On one strand of this target a phenylalanine lies exposed, its aromatic ring offered to whatever protein docks there. The target is a PqqD family protein from Sphingomonadales, and the binder is a nanobody, a single antibody domain that reaches its partner mainly through three loops, CDR1, CDR2 and CDR3. Both chains are numbered sequentially from their first residue, so the nanobody positions do not follow an antibody numbering scheme.

The target sequence is: MTIESECTIRKSENFVETVVDEELVLMHIVDGRFYALKDTGRHAWKLLDEHARFGDLVEAVCGDYDVSEKTCREELGRLFDDLRERTLVSIDC

The starting nanobody sequence is: QVQLVESGGGLVQAGGSLKVSCAASGRSISTFVMAWFRQAPGKEREFVSGILGNGATFYADSVKGRFTISRDNTKNTVSLQMDSLKPEDTAVYYCAALRKVSDSDNSVYEPAYWGQGTQVTVSS

The exposed ring belongs to the target's Phe34. Around it run strands rich in nonpolar residues, among them Val20, Leu24, Leu26 and Tyr35. Charge and polarity sit at the margins: Asp21, Asp31 and Gly32 in loops, Lys38 at a strand end, Arg33 beside the phenylalanine, and Arg86 on a helix. In the starting model, binder residues Val33, Phe58, Leu98 and Tyr109 all contact Phe34, while the backbones of Ser107 and Tyr109 hydrogen-bond to those of the target's Ala36 and Phe34. Each mutant below is compared with the baseline, the best design so far. All structures, and all gains, losses and neutral results, are computed estimates, not measurements.

The first mutant carries two replacements, Phe58 to Asp in CDR2 and Val108 to Tyr in CDR3. Its affinity for the target is estimated to be lower than that of the baseline, which stays unchanged. In the baseline, Phe58 lies against the target's Thr18, Val25 and Phe34, and Val108 against its Tyr35 and Arg86. The model places neither new side chain reliably, so no new contacts can be read. A charged aspartate probably suits the nonpolar surroundings of position 58 poorly, but the pair does not show which replacement is at fault.

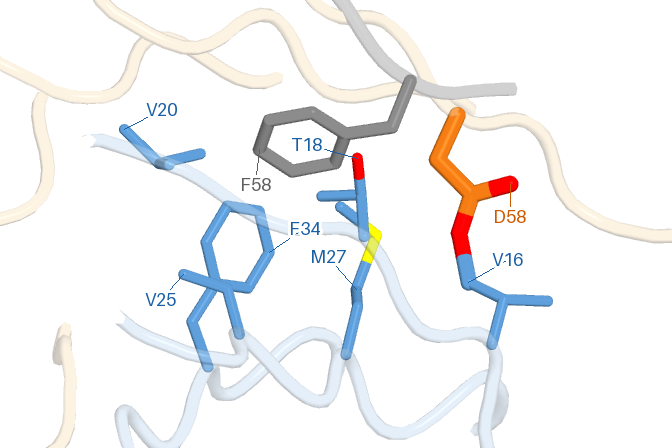
Phe58 to Asp in the binder, with the old side chain gray, the new one orange and target residues including Thr18, Val25 and Phe34 blue. In every panel, a dashed line is a polar contact in that particular model; the text goes by what most predictions agree on, which may be fewer bonds.

The next mutant combines Leu52 to Glu and Asn54 to Arg, both in CDR2, with Pro111 to Arg in CDR3. Given these replacements, the model expects diminished binding, and the baseline is kept. Leu52 had packed on the target's Val20, Asn54 had hydrogen-bonded to its Asp21, and Pro111 had rested on its Gly32. None of the three new residues has a dependable position. Setting a charged glutamate beside a valine is a likely cost, though the two arginines may contribute as well.

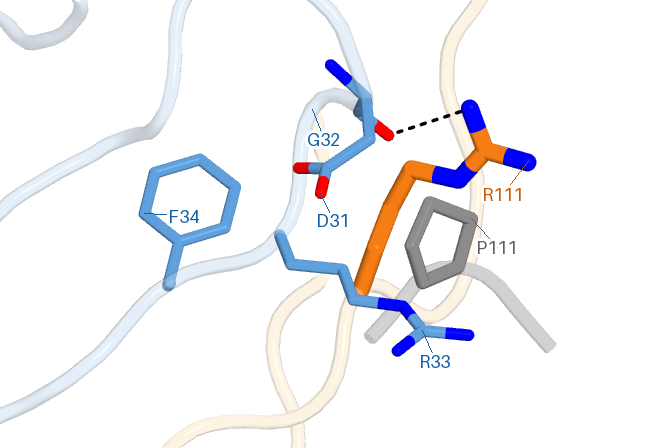
Pro111 to Arg in the binder, near the target's Asp31, Gly32, Arg33 and Phe34.

Two CDR3 replacements follow, Asp105 to Trp and Ser107 to Met. With them, the binder is predicted to bind the target less tightly than the baseline, which again stands. Asp105 had only grazed the target's Ala36 and Lys38, whereas Ser107 had paired backbone to backbone with Ala36. The mutant's contacts cannot be trusted, so the cause stays open; the added bulk beside that backbone pairing is one plausible reason.

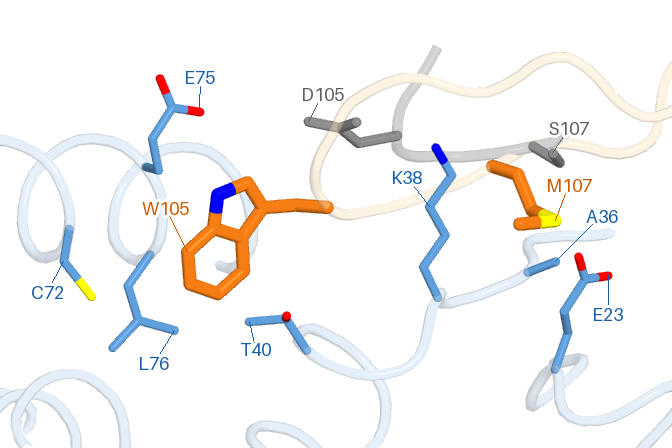
Asp105 to Trp and Ser107 to Met in the binder, with target residues including Glu23, Ala36 and Lys38.

Phe58 to Asp returns, now joined by Asn106 to Gln in CDR3. The combination is predicted to be unfavorable for binding, and the baseline does not change. Phe58 loses the same nonpolar setting as before, while Asn106 had made only slight contact with the target's Ala36, Leu37 and Leu79. Again neither new residue is placed with confidence. The mismatch between aspartate and a nonpolar patch remains a reasonable inference, but glutamine's share is unknown.

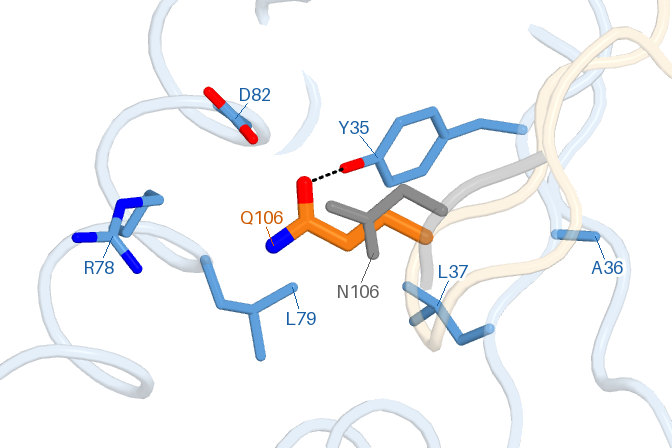
Asn106 to Gln in the binder, near the target's Tyr35, Ala36, Leu37 and Leu79.

The next mutant pairs Leu52 to Phe in CDR2 with Leu98 to Tyr in CDR3. Its affinity for the target is estimated to be higher than that of the baseline, and it becomes the new baseline. Leu52 had touched only the target's Val20; Phe52 also reaches Val25 and Phe34. Leu98 had packed on Phe34; Tyr98 keeps that contact, adds Gly32, and hydrogen-bonds through its side chain to the Gly32 backbone. Phe58 gives up its contact with Val25. Larger aromatic surfaces probably suit this nonpolar patch, although the two replacements are not separated.

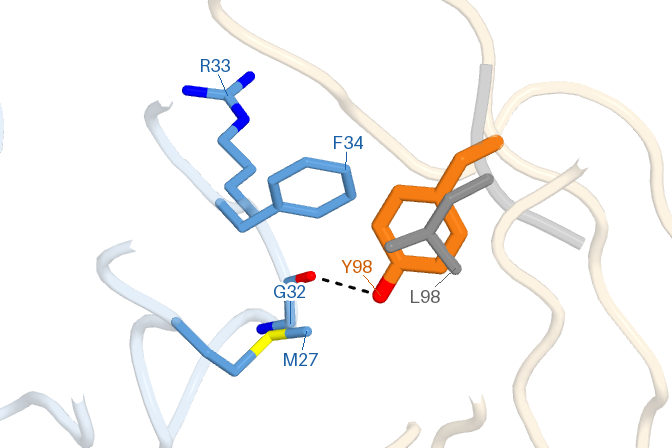
Leu98 to Tyr in the binder, near the target's Met27, Gly32, Arg33 and Phe34.

Val33 to Phe in CDR1 is then tried with Phe52 to Ile in CDR2. Given this pair, the model expects essentially unaltered binding, and the baseline is retained. Phe33 meets the target's Phe34 just as Val33 did. Ile52 keeps Val20 but loses Val25 and Phe34, while Phe58 regains Val25. That regained contact may offset part of the loss, since all these side chains are nonpolar.

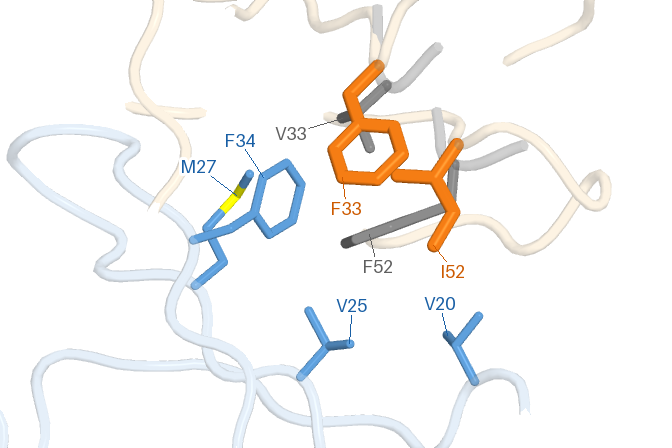
Val33 to Phe and Phe52 to Ile in the binder, near the target's Val20, Val25, Met27 and Phe34.

Ala56 to Arg in CDR2 comes next, together with a second appearance of Val108 to Tyr in CDR3. With these replacements, the binder is predicted to bind the target more tightly, and both are carried forward. Ala56 had no steady contact in this baseline; Arg56 hydrogen-bonds to the target's Thr18. Val108 had packed on Tyr35 and Arg86, and Tyr108 extends this to Arg33 and Phe34. The wider aromatic surface is a likely advantage, but arginine may share the credit.

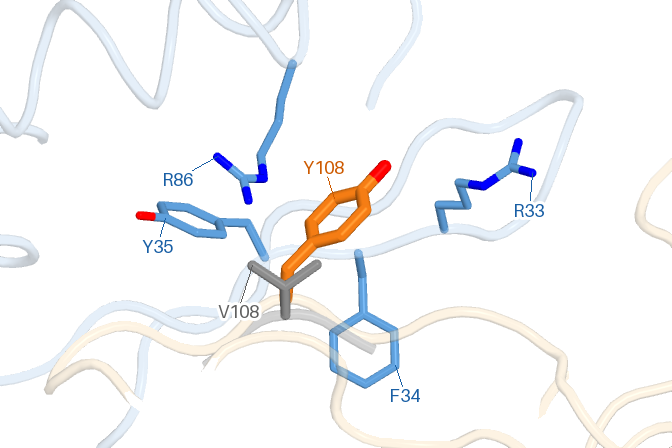
Val108 to Tyr in the binder, near the target's Arg33, Phe34, Tyr35 and Arg86.

Against this baseline, Phe58 to Asp is tested with Ser107 to Gly in CDR3. The pair is predicted to have no real effect on binding, and neither replacement is carried forward. Phe58 now packs on the target's Val16, Thr18 and Met27, whereas Asp58 only brushes Val16. Gly107 preserves the backbone pairing with Ala36, and Asn54 gains packing on Asp21. Keeping that backbone bond may help to limit the damage, but the contacts do not fully explain a neutral result.

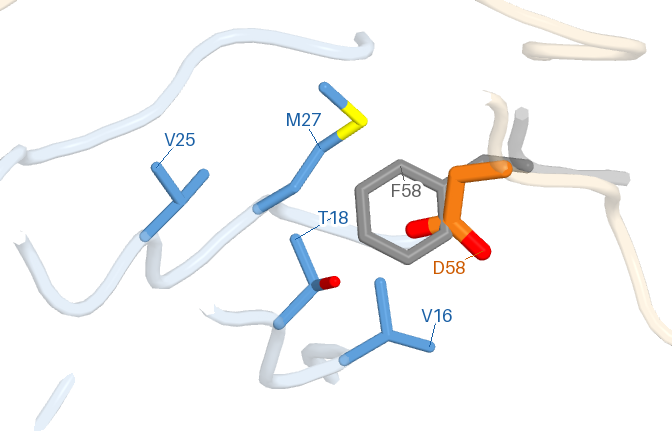
Phe58 to Asp in the binder, near the target's Val16, Thr18, Val25 and Met27.

Two neighboring CDR3 tyrosines are replaced next, Tyr108 to Asp and Tyr109 to Ile. The mutant's affinity for the target is estimated to be lower than that of the baseline, which remains in place. Asp108 forms a salt bridge with the target's Arg86 and still packs on Tyr35, but loses Arg33 and Phe34. Ile109 retains both the backbone bond and the packing at Phe34. Elsewhere, binder Lys100 gains a salt bridge with the target's Glu23, while binder Asp105 comes near the like-charged Asp39. The added charge pairs apparently do not make up for the lost aromatic surface.

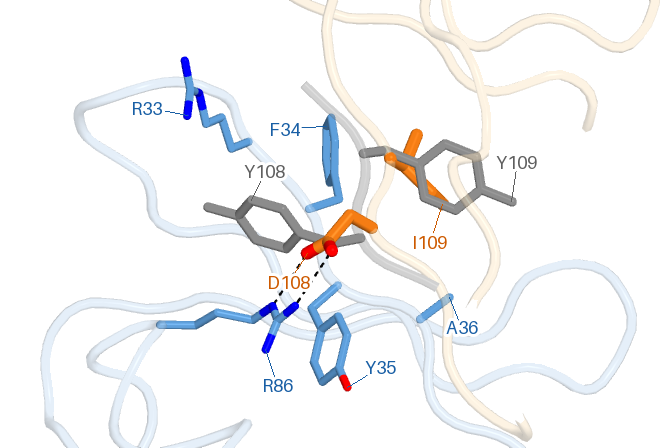
Tyr108 to Asp and Tyr109 to Ile in the binder, near the target's Arg33, Phe34, Tyr35 and Arg86.

The following mutant has Arg56 to Gln and Phe58 to Ser in CDR2, with Tyr98 to Ser in CDR3. Given these three replacements, the model expects strongly diminished binding, so the baseline stays. Gln56 is well engaged, hydrogen-bonding to the backbone of the target's Val19 and Asp21 and packing on Val20. Ser58 keeps Thr18 and Met27 but not Val16. Ser98 still touches Phe34, yet loses Gly32 and its hydrogen bond. The loss of two aromatic side chains is the likeliest burden, though the three changes cannot be ranked.

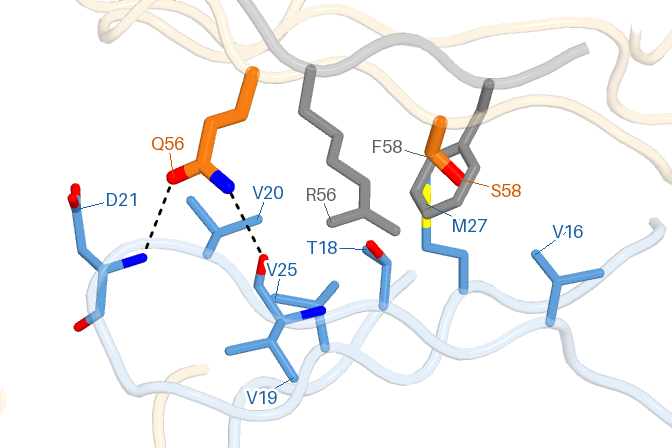
Arg56 to Gln and Phe58 to Ser in the binder, with target residues including Thr18, Val19, Val20 and Asp21.

Asn54 to Glu in CDR2 is combined with Asn106 to Gln and Tyr108 to Leu in CDR3. This binder is predicted to bind the target less tightly than the baseline, which is kept. Glu54, like Asn54, makes only faint contact. Gln106 keeps the target's Leu37 but loses Tyr35 and the hydrogen bond to the Lys38 backbone. Leu108 stays on Tyr35 and Arg86 but leaves Arg33 and Phe34. Leucine is nonpolar but not aromatic, which may matter here, although glutamine's losses could weigh equally.

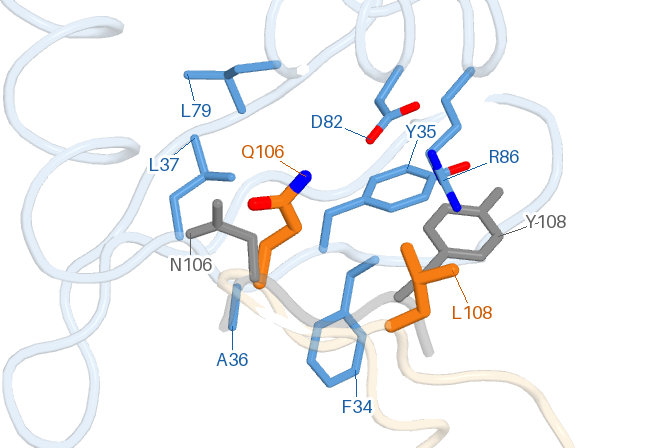
Asn106 to Gln and Tyr108 to Leu in the binder, with target residues including Phe34, Tyr35, Leu37 and Arg86.

Four replacements come together next: Arg56 to Lys and Phe58 to Tyr in CDR2, Asn106 to Arg and Ser107 to Val in CDR3. The combination is predicted to be strongly unfavorable, and the baseline is untouched. At stake are the hydrogen bond from Arg56 to the target's Thr18, the nonpolar packing of Phe58, the contacts of Asn106 with Tyr35, Leu37 and Lys38, and the backbone pairing of Ser107 with Ala36. No new residue is reliably placed, so the cause cannot be assigned.

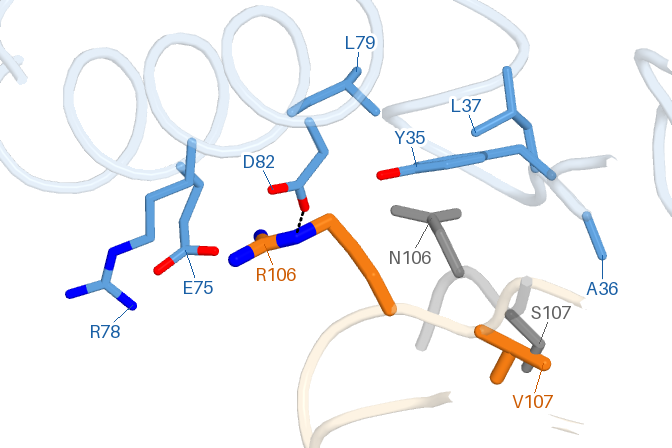
Asn106 to Arg and Ser107 to Val in the binder, with target residues including Tyr35, Ala36, Leu37 and Leu79.

Another group of four consists of Gly53 to Glu in CDR2 and Arg99 to Glu, Asn106 to Gln and Ser107 to Gly in CDR3. Its affinity for the target is estimated to be higher than that of the baseline, and all four are carried forward. Residues 53 and 99 have no steady target contact before or after. Gln106 retains Tyr35, Leu37 and the bond to the Lys38 backbone, and Gly107 retains its pairing with Ala36. The listed contacts therefore do not explain the gain.

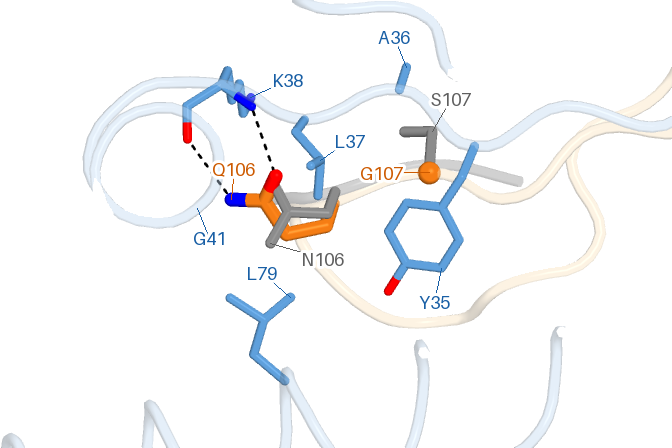
Asn106 to Gln and Ser107 to Gly in the binder, with target residues including Tyr35, Ala36, Leu37 and Lys38.

Asn54 to Tyr and Phe58 to Asp in CDR2 are now joined by Val101 to Pro in CDR3. Given this set, the model expects improved binding, and the mutant becomes the baseline. The whole binder shifts on the target. Phe58 had packed on Met27; Asp58 instead hydrogen-bonds to Thr18 and His28 and packs on Val20 and Leu26. Tyr54 gives up the hydrogen bond to Asp21, and Pro101 makes no steady contact. In the new pose, aspartate probably fares better because it has polar partners, but the benefit belongs to the set.

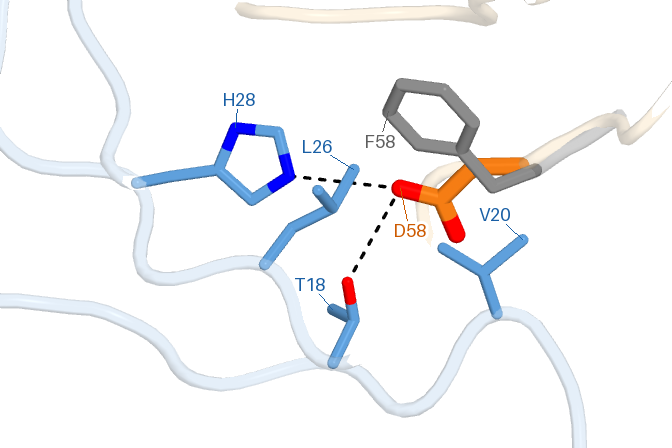
Phe58 to Asp, with the old binder laid onto the new pose, near the target's Thr18, Val20, Leu26 and His28.

Two CDR3 positions are revisited with Gln106 to Tyr and Tyr108 to Gln. With these replacements, the binder is predicted to bind the target much less tightly, and the baseline holds. Tyr106 trades Leu37 and Lys38, including the backbone hydrogen bond, for Tyr35, Leu79 and Asp82. Gln108 keeps Arg33, Tyr35 and Arg86 but loses Ile29. The pose also moves, costing the salt bridge between Arg56 and the target's Asp21. Losing polar and charged contacts together may account for the drop, but neither replacement is isolated.

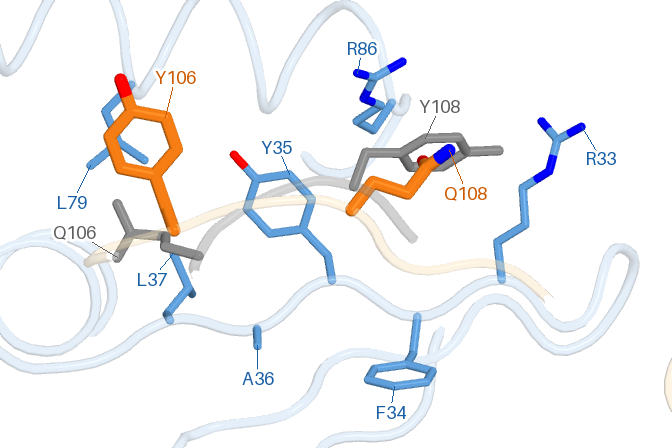
Gln106 to Tyr and Tyr108 to Gln in the binder, with target residues including Arg33, Tyr35, Leu37 and Arg86.

Phe32 to Tyr in CDR1 is paired with Ser104 to Asp in CDR3. The pair is predicted to be favorable for binding, and both replacements enter the baseline. Tyr32, like Phe32, has no steady target contact. Ser104 had barely reached the target's Lys38, whereas Asp104 hydrogen-bonds to it through its backbone. A negative charge near a lysine is plausibly welcome, although no salt bridge is seen and tyrosine's part is unknown.

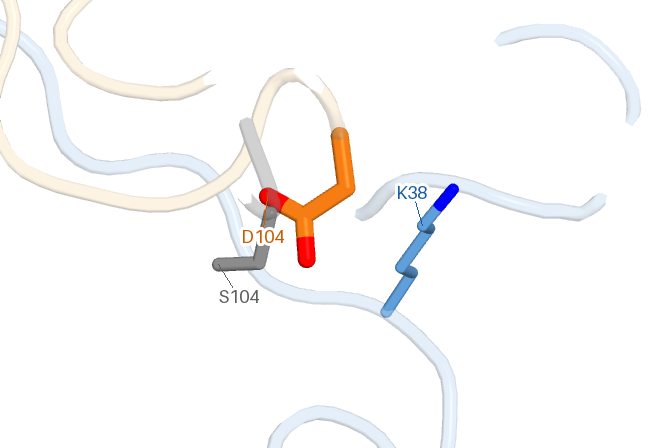
Ser104 to Asp in the binder, near the target's Lys38.

This baseline is the best design overall, predicted to bind far better than the starting nanobody: QVQLVESGGGLVQAGGSLKVSCAASGRSISTYVMAWFRQAPGKEREFVSGIFEYGRTDYADSVKGRFTISRDNTKNTVSLQMDSLKPEDTAVYYCAAYEKPSDDDQGYYEPAYWGQGTQVTVSS

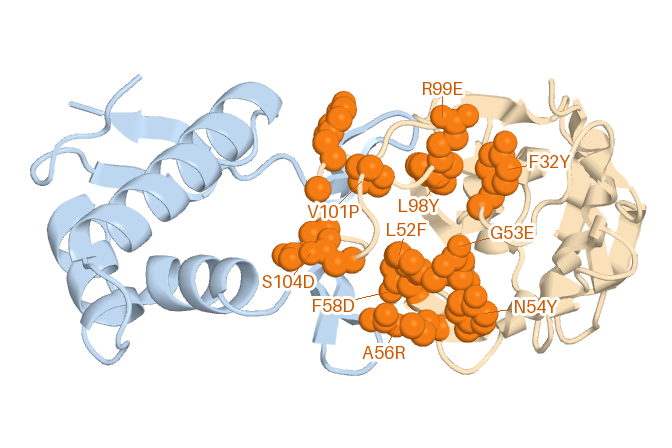
The whole final complex, with the target pale blue, the binder pale orange and the side chains that differ from the start shown as orange spheres.

The predictions favor a binder that covers the target's Phe34 with aromatic side chains and borders them with polar and charged ones. Phe52 and Tyr98 serve the first need, and Tyr98 also bonds to the Gly32 backbone; isoleucine at 52 appears tolerable, whereas serine at 98 appears only in a much weaker combination. Position 108 seems to want tyrosine, spread over Arg33, Tyr35 and Arg86, since aspartate, leucine and glutamine all occur in weaker mutants. At 109, the backbone bond to Phe34 matters, and tyrosine is the safer choice.

Arginine suits position 56, where the final model pairs it with Asp21 and Glu23. Position 58 depends on the pose: aspartate accompanies losses or no change until the binder shifts towards Thr18 and His28. Glutamine at 106 is similarly dependent on context, helpful only where it keeps its bond to the Lys38 backbone, while arginine and tyrosine there accompany large losses. Glycine is accepted at 107, where the backbone pairs with Ala36; methionine and valine are best avoided. Aspartate at 104 looks suited to Lys38. Because most replacements were tested in groups, these are preferences to test singly, not settled rules.